The target, a HicA-related toxin-antitoxin protein from Hyphomicrobiales: MPLPGEDAGAPVPMSSKRLEKMRTNPRNDWTIEDIVKVCRDLGMNCHRPSSGSHYTVSSGFLVGALTVPYKRPIKPVYIRQLVSLADAHVRASSGGAGE

The starting design, a 94-residue minibinder: MEEILRRYRELVRRAERILERNRDKDEDFAEIFENMIFGYKIILSQGDLSDLELQSSLLNIYFEEFQEAENKYIRREVIEFLEDFLSFIREALQ

Folding the sequences together gives this model.
């Protein structure tokens, strides 16, 4: 069982195996929980407004947001949008992390 | 910058009119187009267009989606709008 101190010094790769599956198969039976997990893995914001039927997905490094209805299955157009936003997020964040 | 935001706002208003004209004609169109508008309204409320290259990429995904629309009148109207929006982005990036 690794100690917390051993992980603190290593670079954290900005990657998500779930995102890669979304990229290759946006028509799969994806859910809002899958999107939440991708956002968690990559350090992106995923927020449900208190009075809406939509989630917003955003990045602290980028302007704007993607809105996604939570109705299952998530339509492929939204999965493709998420992949594009996530790629931009990773590129924007890697300048500091990838050194 | 204020002129660019004014033109952006006008494009969002145009999109809202397209949605209202076609809302009852195609449920899938209405859902996707309304979600697109919500995203643009978020950017408008931020008043910051610094990530227009990302917006161009996201817009092209919608372009591809709406080219597949079954209703030819919706498809024609929306594609014309999206072409104008892409032209706006191109001008703003120069």
């Amino acid at each position: 069982m690794p100690l917390p101190g051993e992980d603190a010094g290593a670079p954290v790769p900005m990657s998500s195996k779930r995102l890669e599956k979304m990229r290759t198969n946006p028509r799969n039976d994806w859910t809002i929980e899958d999107i939440v997990k991708v956002c968690r893995d990559l350090g992106m914001n995923c927020h449900r407004p208190s009075s809406g039927s939509h989630y917003t997905v955003s990045s602290g490094f980028l302007v704007g947001a993607l809105t996604v209805p939570y109705k299952r299955p998530i339509k492929p157009v939204y999965i493709r949008q998420l992949v594009s936003l996530a790629d931009a997020h990773v590129r924007a964040s890697s300048g500091g992390a990838g050194e | 910058m204020e002129e660019i935001l004014r033109r952006y706002r006008e494009l969002v208003r145009r999109a809202e009119r397209i949605l209202e004209r076609n809302r009852d004609k195609d449920e899938d169109f209405a859902e996707i187009f309304e979600n697109m508008i919500f995203g643009y309204k978020i950017i408008l409320s931020q008043g910051d267009l610094s990530d227009l290259e990302l917006q161009s990429s996201l817009l092209n995904i919608y372009f591809e989606e709406f080219q597949e629309a079954e209703n030819k009148y919706i498809r024609r109207e929306v594609i014309e709008f999206l072409e104008d929006f892409l032209s706006f982005i191109r001008e703003a990036l120069q």

The site ran from the target's L62–P69 loop and strand to a helix bearing V77, Y78, R80, Q81 and L85, with K75 just before it. Binder helix 2 lay along the strand and helix 3 against the target helix. Salt bridges joined binder D28 and E31 to target K75, and binder E64 to target R80. All structures and outcomes here were computed, and none came from an assay.

## Design 1

As a result of D48S and E65K, predicted affinity fell. S48 gave up the aspartate's packing on target V63, while K65 left target V77 and sat near target K75. Like-charge repulsion may have contributed, and the binder adopted a different pose.

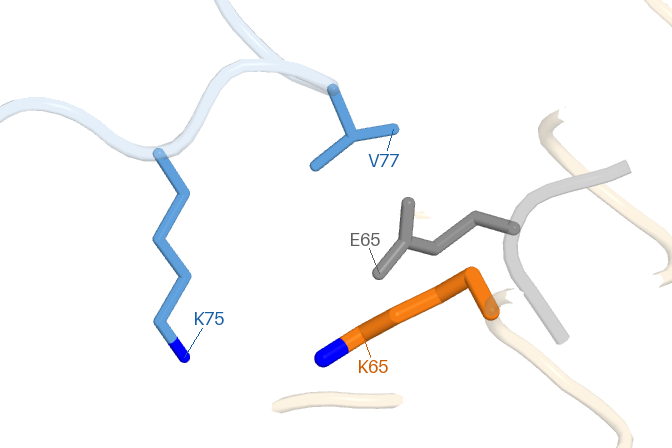
E65K near target K75 and V77, with the old side chain gray, the new one orange and target residues blue. Only one of the repeated predictions is pictured each time, with dashes for its possible hydrogen bonds; the text follows the consensus of the predictions, so the two can differ.

## Design 2

D28F, I32M and I42V marked a large predicted regression from the incumbent, still the starting design. F28 lay against target K75 but could not replace the salt bridge, probably a poor exchange beside a charged residue. M32 kept only target V77, and V42 lost target A65.

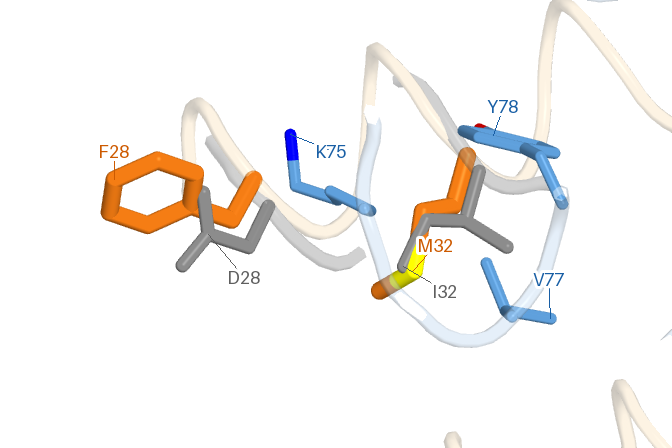
I32M and D28F beside target K75, V77 and Y78.

## Design 3

The binder was altered by I32V and R90E, and its modelled grip tightened, making this the incumbent. The shorter V32 held target V77 but released K75, while position 90, on helix 4, had no stable contact before or after. The contacts do not explain the gain.

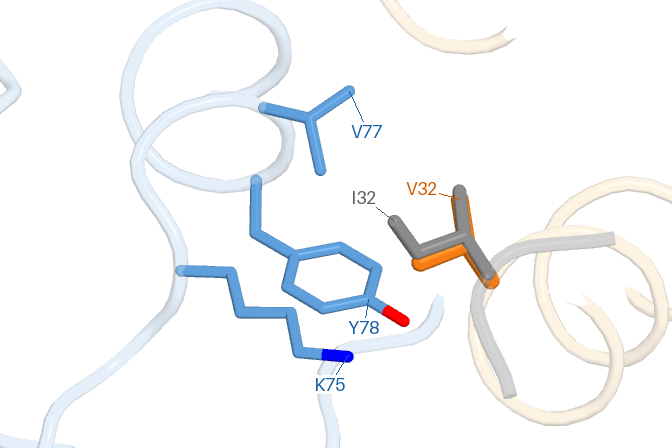
I32V beside target K75, V77 and Y78.

## Design 4

With V32L, Q46F and Y62S, predicted affinity dropped sharply, and no reliable pose emerged. Phenylalanine could not reproduce Q46's hydrogen bond to the target G64 backbone, and serine offered little of the surface Y62 had laid against target V77 and Q81. Neither could be singled out.

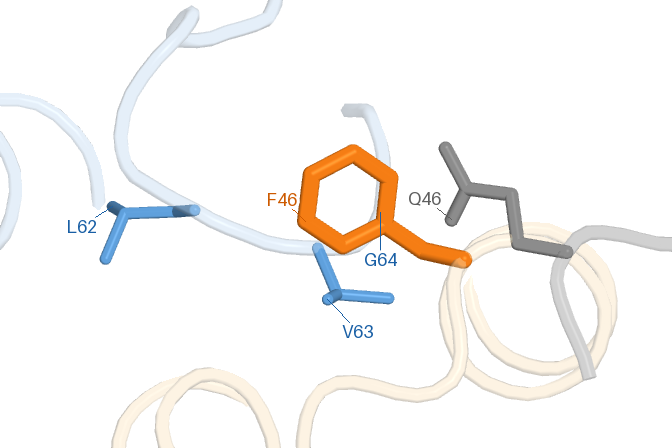
Q46F, laid onto the earlier pose, near target L62, V63 and G64.

## Design 5

N35H, D51I and L58D were computed to be a large step back, with no dependable pose. N35 had hydrogen-bonded to target T67 and Y78, D51 to the target V63 backbone, and L58 had packed against target Q81. Changing all three plausibly unsettled both helices at once.

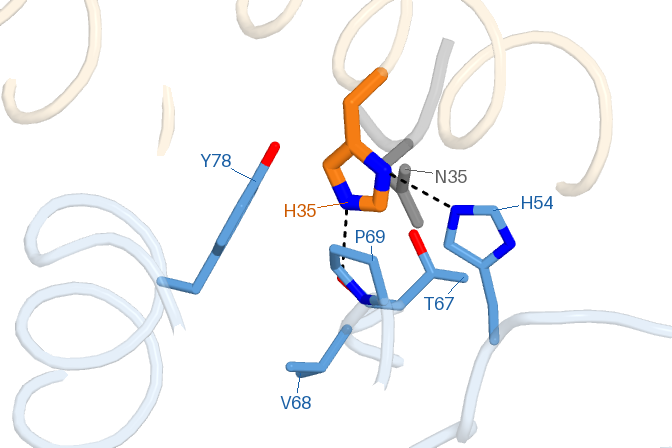
N35H among target H54, T67, P69 and Y78.

## Design 6

G39F, I42A and Q46R strengthened the predicted grip and were carried forward. Where glycine had only grazed the target, F39 covered its G64, A65 and L66. A42 drew back, and R46 kept target V63 but lost the bond to G64. The ring probably filled vacant space, perhaps with room made by the alanine, though the substitutions were not tried separately.

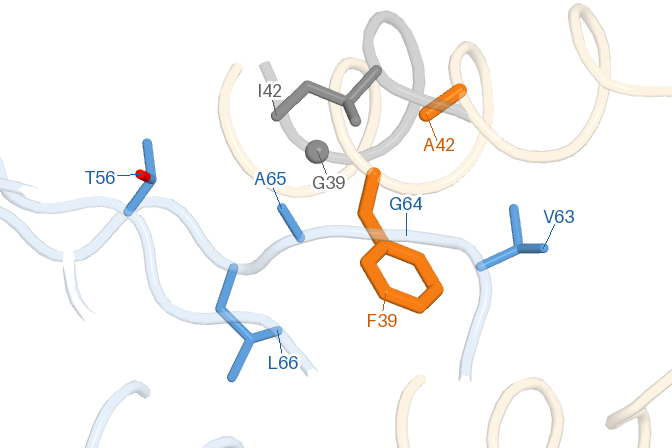
G39F and I42A over target V63, G64, A65 and L66.

## Design 7

Following D51G, E53Y and I61L, much predicted affinity was lost. L61 packed on target R80 and Q81 as isoleucine had, while positions 51 and 53 lost only faint contacts. Binder L54 left target A88 and binder S57 lost its bond to target S84, suggesting that the start of helix 3 had loosened.

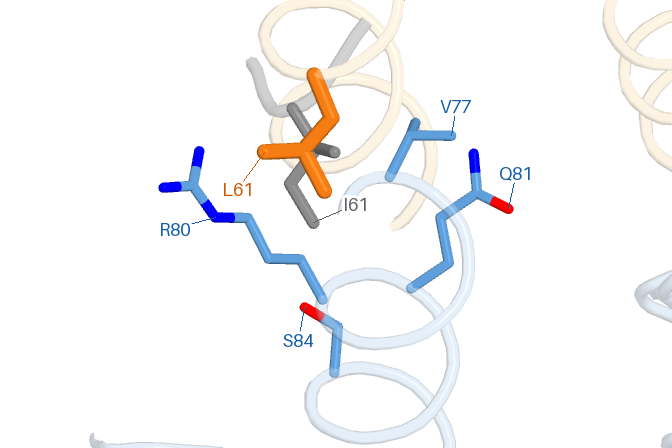
I61L against target R80 and Q81.

## Design 8

V32A and D51E put the binder far behind the incumbent in predicted binding. A32 made a backbone hydrogen bond to target Y78 but no longer packed on V77, while E51 reached target L62 and V63. Alanine may be too short to cover that valine.

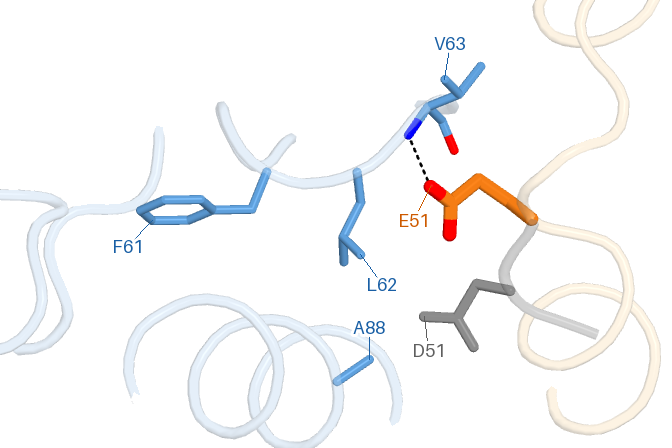
D51E near target L62, V63 and A88.

## Design 9

Altered by E31M, E64D and E65S, the binder had a much looser modelled grip and a shifted pose. M31 packed on target T67, P69 and Y78 but forfeited the K75 salt bridge and Y78 hydrogen bond. D64, one carbon shorter, lost target R80, while S65 still touched target V77. Breaking two salt bridges was the likeliest cost.

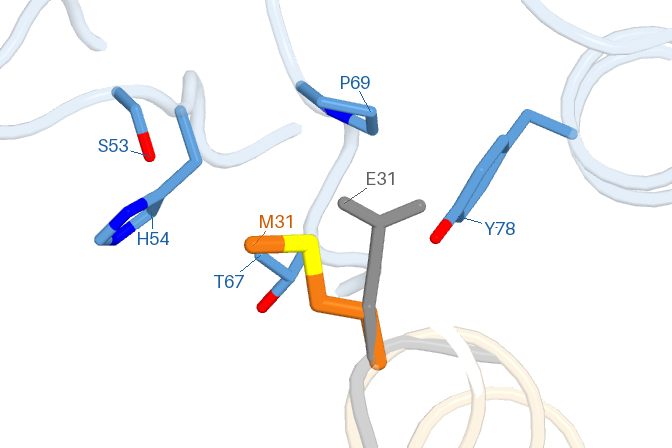
E31M near target T67, P69 and Y78, with the old binder laid onto the new pose.

## Design 10

N35Q, F39M and E53Y brought a steep fall in predicted affinity and left the pose uncertain. The longer glutamine may not have fitted N35's hydrogen bonds to target T67 and Y78, and methionine lacked the flat face F39 had presented to target G64–L66.

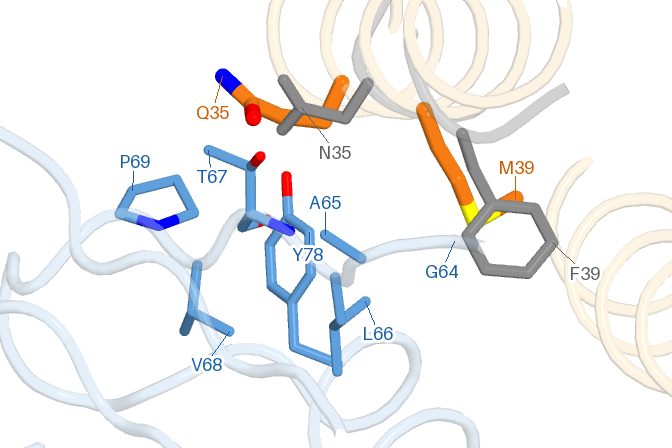
N35Q and F39M along target G64–P69 and Y78.

## Design 11

E53R, S57E and E65Y gave a predicted improvement on the incumbent and replaced it. R53 packed against target R91 despite their like charges, E57 kept serine's hydrogen bond to target S84, and Y65 stayed on target V77. Tyrosine may suit that nonpolar neighbour better than glutamate, but the contacts changed too little to assign credit.

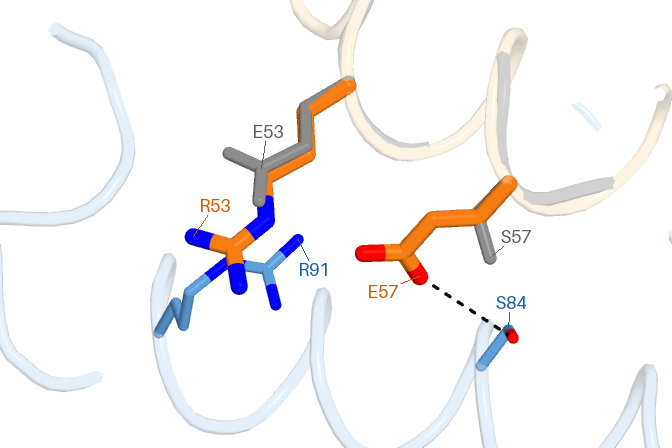
S57E and E53R facing target S84 and R91.

## Design 12

The binder took V32A, F38L and E57G, and its computed hold weakened greatly. Each smaller side chain surrendered a target contact: V77 for position 32, A65 for 38 and S84 for 57. Glycine may also have destabilised helix 3.

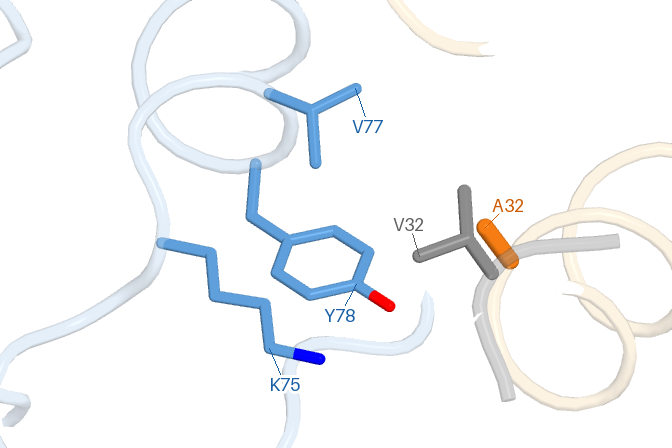
V32A near target K75, V77 and Y78.

## Design 13

As a result of I43Y and D51I, predicted affinity declined heavily. Both new residues packed on target V63, and Y43 added a bond to its backbone and contact with G64. However, binder N35 lost its bond to target Y78 and binder F38 left target A65, so bulk at the loop may have displaced helix 2.

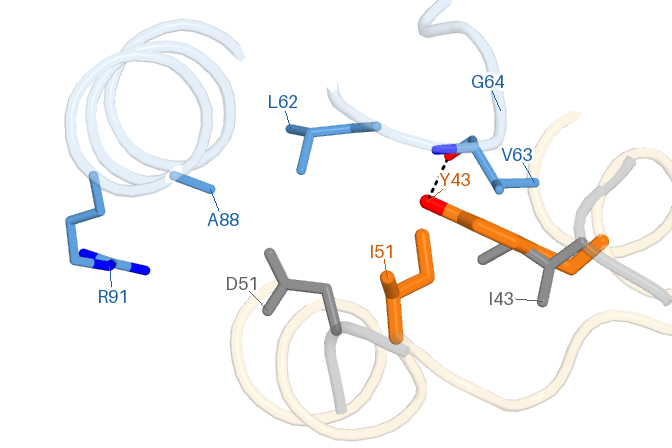
I43Y and D51I around target L62, V63 and G64.

## Design 14

L58A and Y65L amounted to a large predicted regression, with no trustworthy pose. L58 had rested on target Q81 and Y65 on target V77. Trimming both probably left helix 3 too little surface against the target helix.

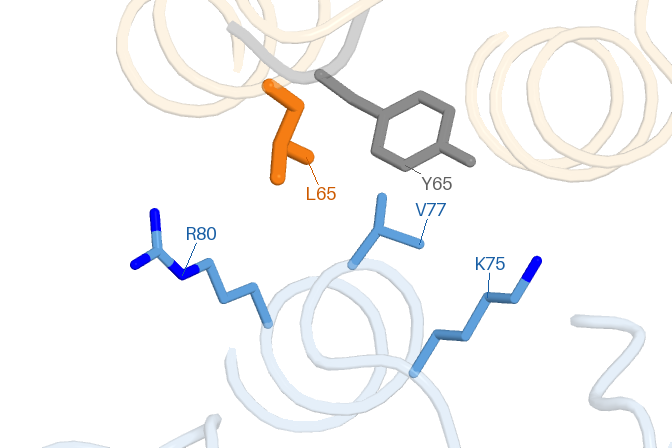
Y65L near target K75, V77 and R80.

## Design 15

F39D, L54M and Y62K loosened the modelled grip considerably. D39 traded packing on target G64–L66 for a hydrogen bond to T67. M54 moved off target S84 and A88 toward the loop, and K62 scarcely reached target Q81. Charged side chains seemed poor replacements for the two rings.

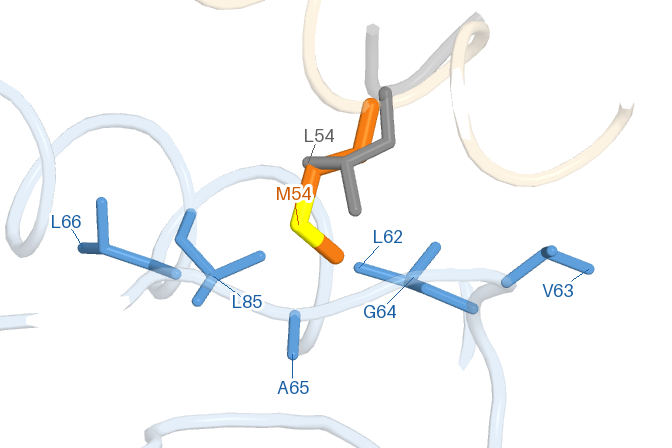
L54M near target L62, G64, A65 and L85, with the old binder laid onto the new pose.

## Design 16

With F39W, I43L and Y62L, some predicted affinity was lost. W39 and L43 preserved their predecessors' contacts, although binder F38 left target A65. L62 in the binder lost tyrosine's packing and hydrogen bond at target Q81, the most visible candidate for the decline.

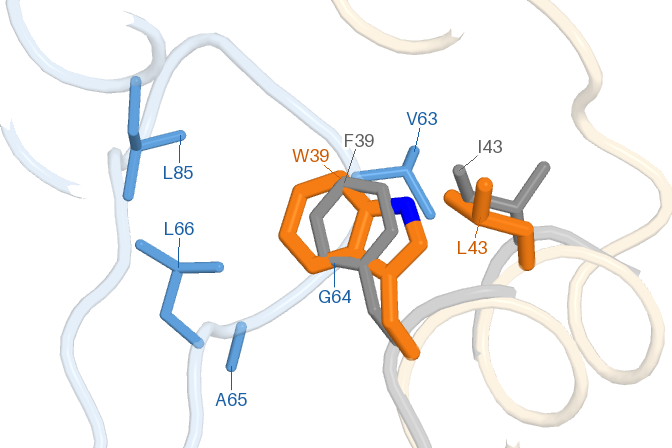
F39W and I43L over target V63, G64, A65 and L66.

## Design 17

Y40G, D51S and Y73E were a predicted advance and became the incumbent. Where aspartate had only brushed the target, S51 hydrogen-bonded to its V63 backbone, which a small hydroxyl may suit. Binder N35 exchanged its bond to target Y78 for one to T67, and binder F38 gained target L66. Positions 40 and 73 made no lasting contact, but indirect effects remained possible.

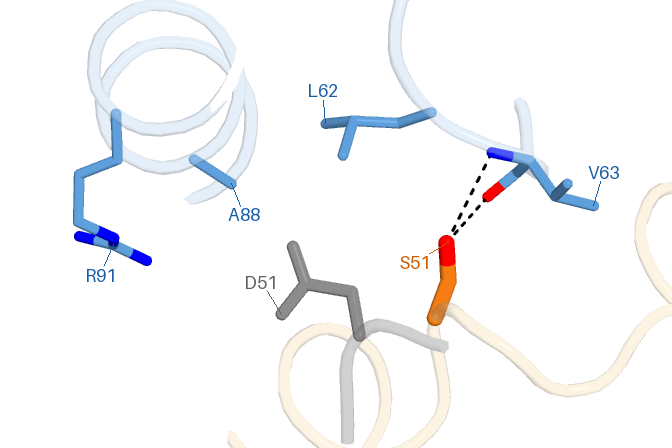
D51S beside target L62 and V63.

## Design 18

The binder was altered by V32I and L58M, and its predicted grip stayed about as it was, so the incumbent stood. I32 packed on target Y78 instead of K75 and V77. M58 reproduced leucine's contacts with target Q81, suggesting that a similarly sized nonpolar residue could serve there.

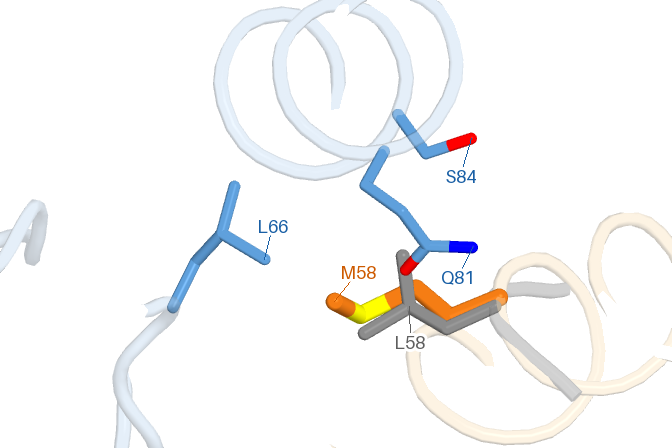
L58M near target L66, Q81 and S84.

## Design 19

After F38S, F39M and E57A, predicted affinity was far lower. S38 lost all of phenylalanine's packing on target T56 and A65–T67, M39 merely skimmed target A65, and A57 gave up the salt bridge E57 had by then formed with target R91. Losing both rings probably stripped much of the strand's cover.

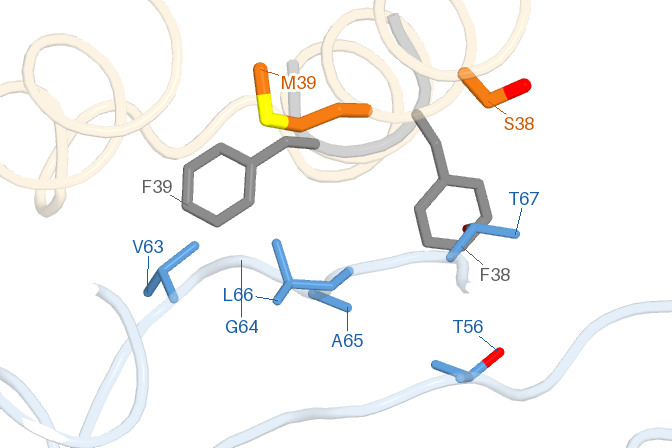
F39M and F38S over target T56 and G64–T67.

## What the target wants

The best overall was design 17, with a confidently modelled interface and predicted binding far better than the start's: MEEILRRYRELVRRAERILERNRDKDEDFAEVFENMIFFGKAILSRGDLSSLRLQSELLNIYFEYFQEAENKEIRREVIEFLEDFLSFIEEALQ

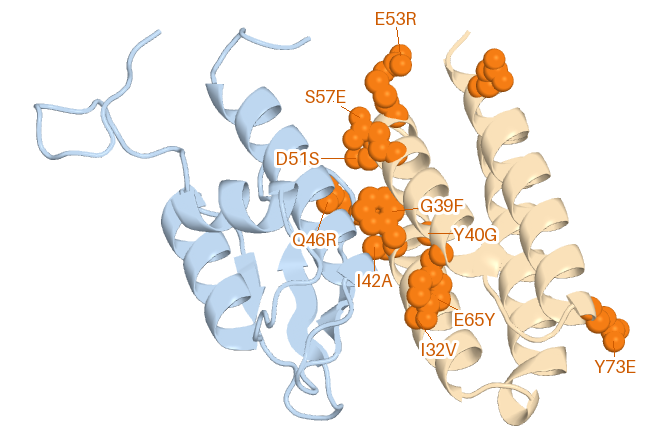
The final complex, with the target pale blue, the binder pale orange and side chains that differ from the start as orange spheres.

Substitutions always came in groups, so preferences at single positions are inferences. On helix 2, the predictions favor phenylalanines at binder positions 38 and 39 over target T56 and G64–T67, asparagine at 35 bonding to target T67, and valine or isoleucine at 32 near target V77. Beside the target's V63 loop, they favor alanine at 42, arginine at 46 and serine at 51.

On helix 3, they favor L54 against target L85 and A88, leucine or methionine at 58 and isoleucine at 61 against target Q81, and tyrosines at 62 and 65 over target V77. Acidic binder residues should meet the target's basic ones: D28 and E31 with K75, E64 with R80, and E57 with R91.

The predictions argue against breaking those salt bridges, placing lysine near target K75, replacing N35, shrinking the side chains that cover the strand and helix, or crowding the V63 loop at positions 43 and 51.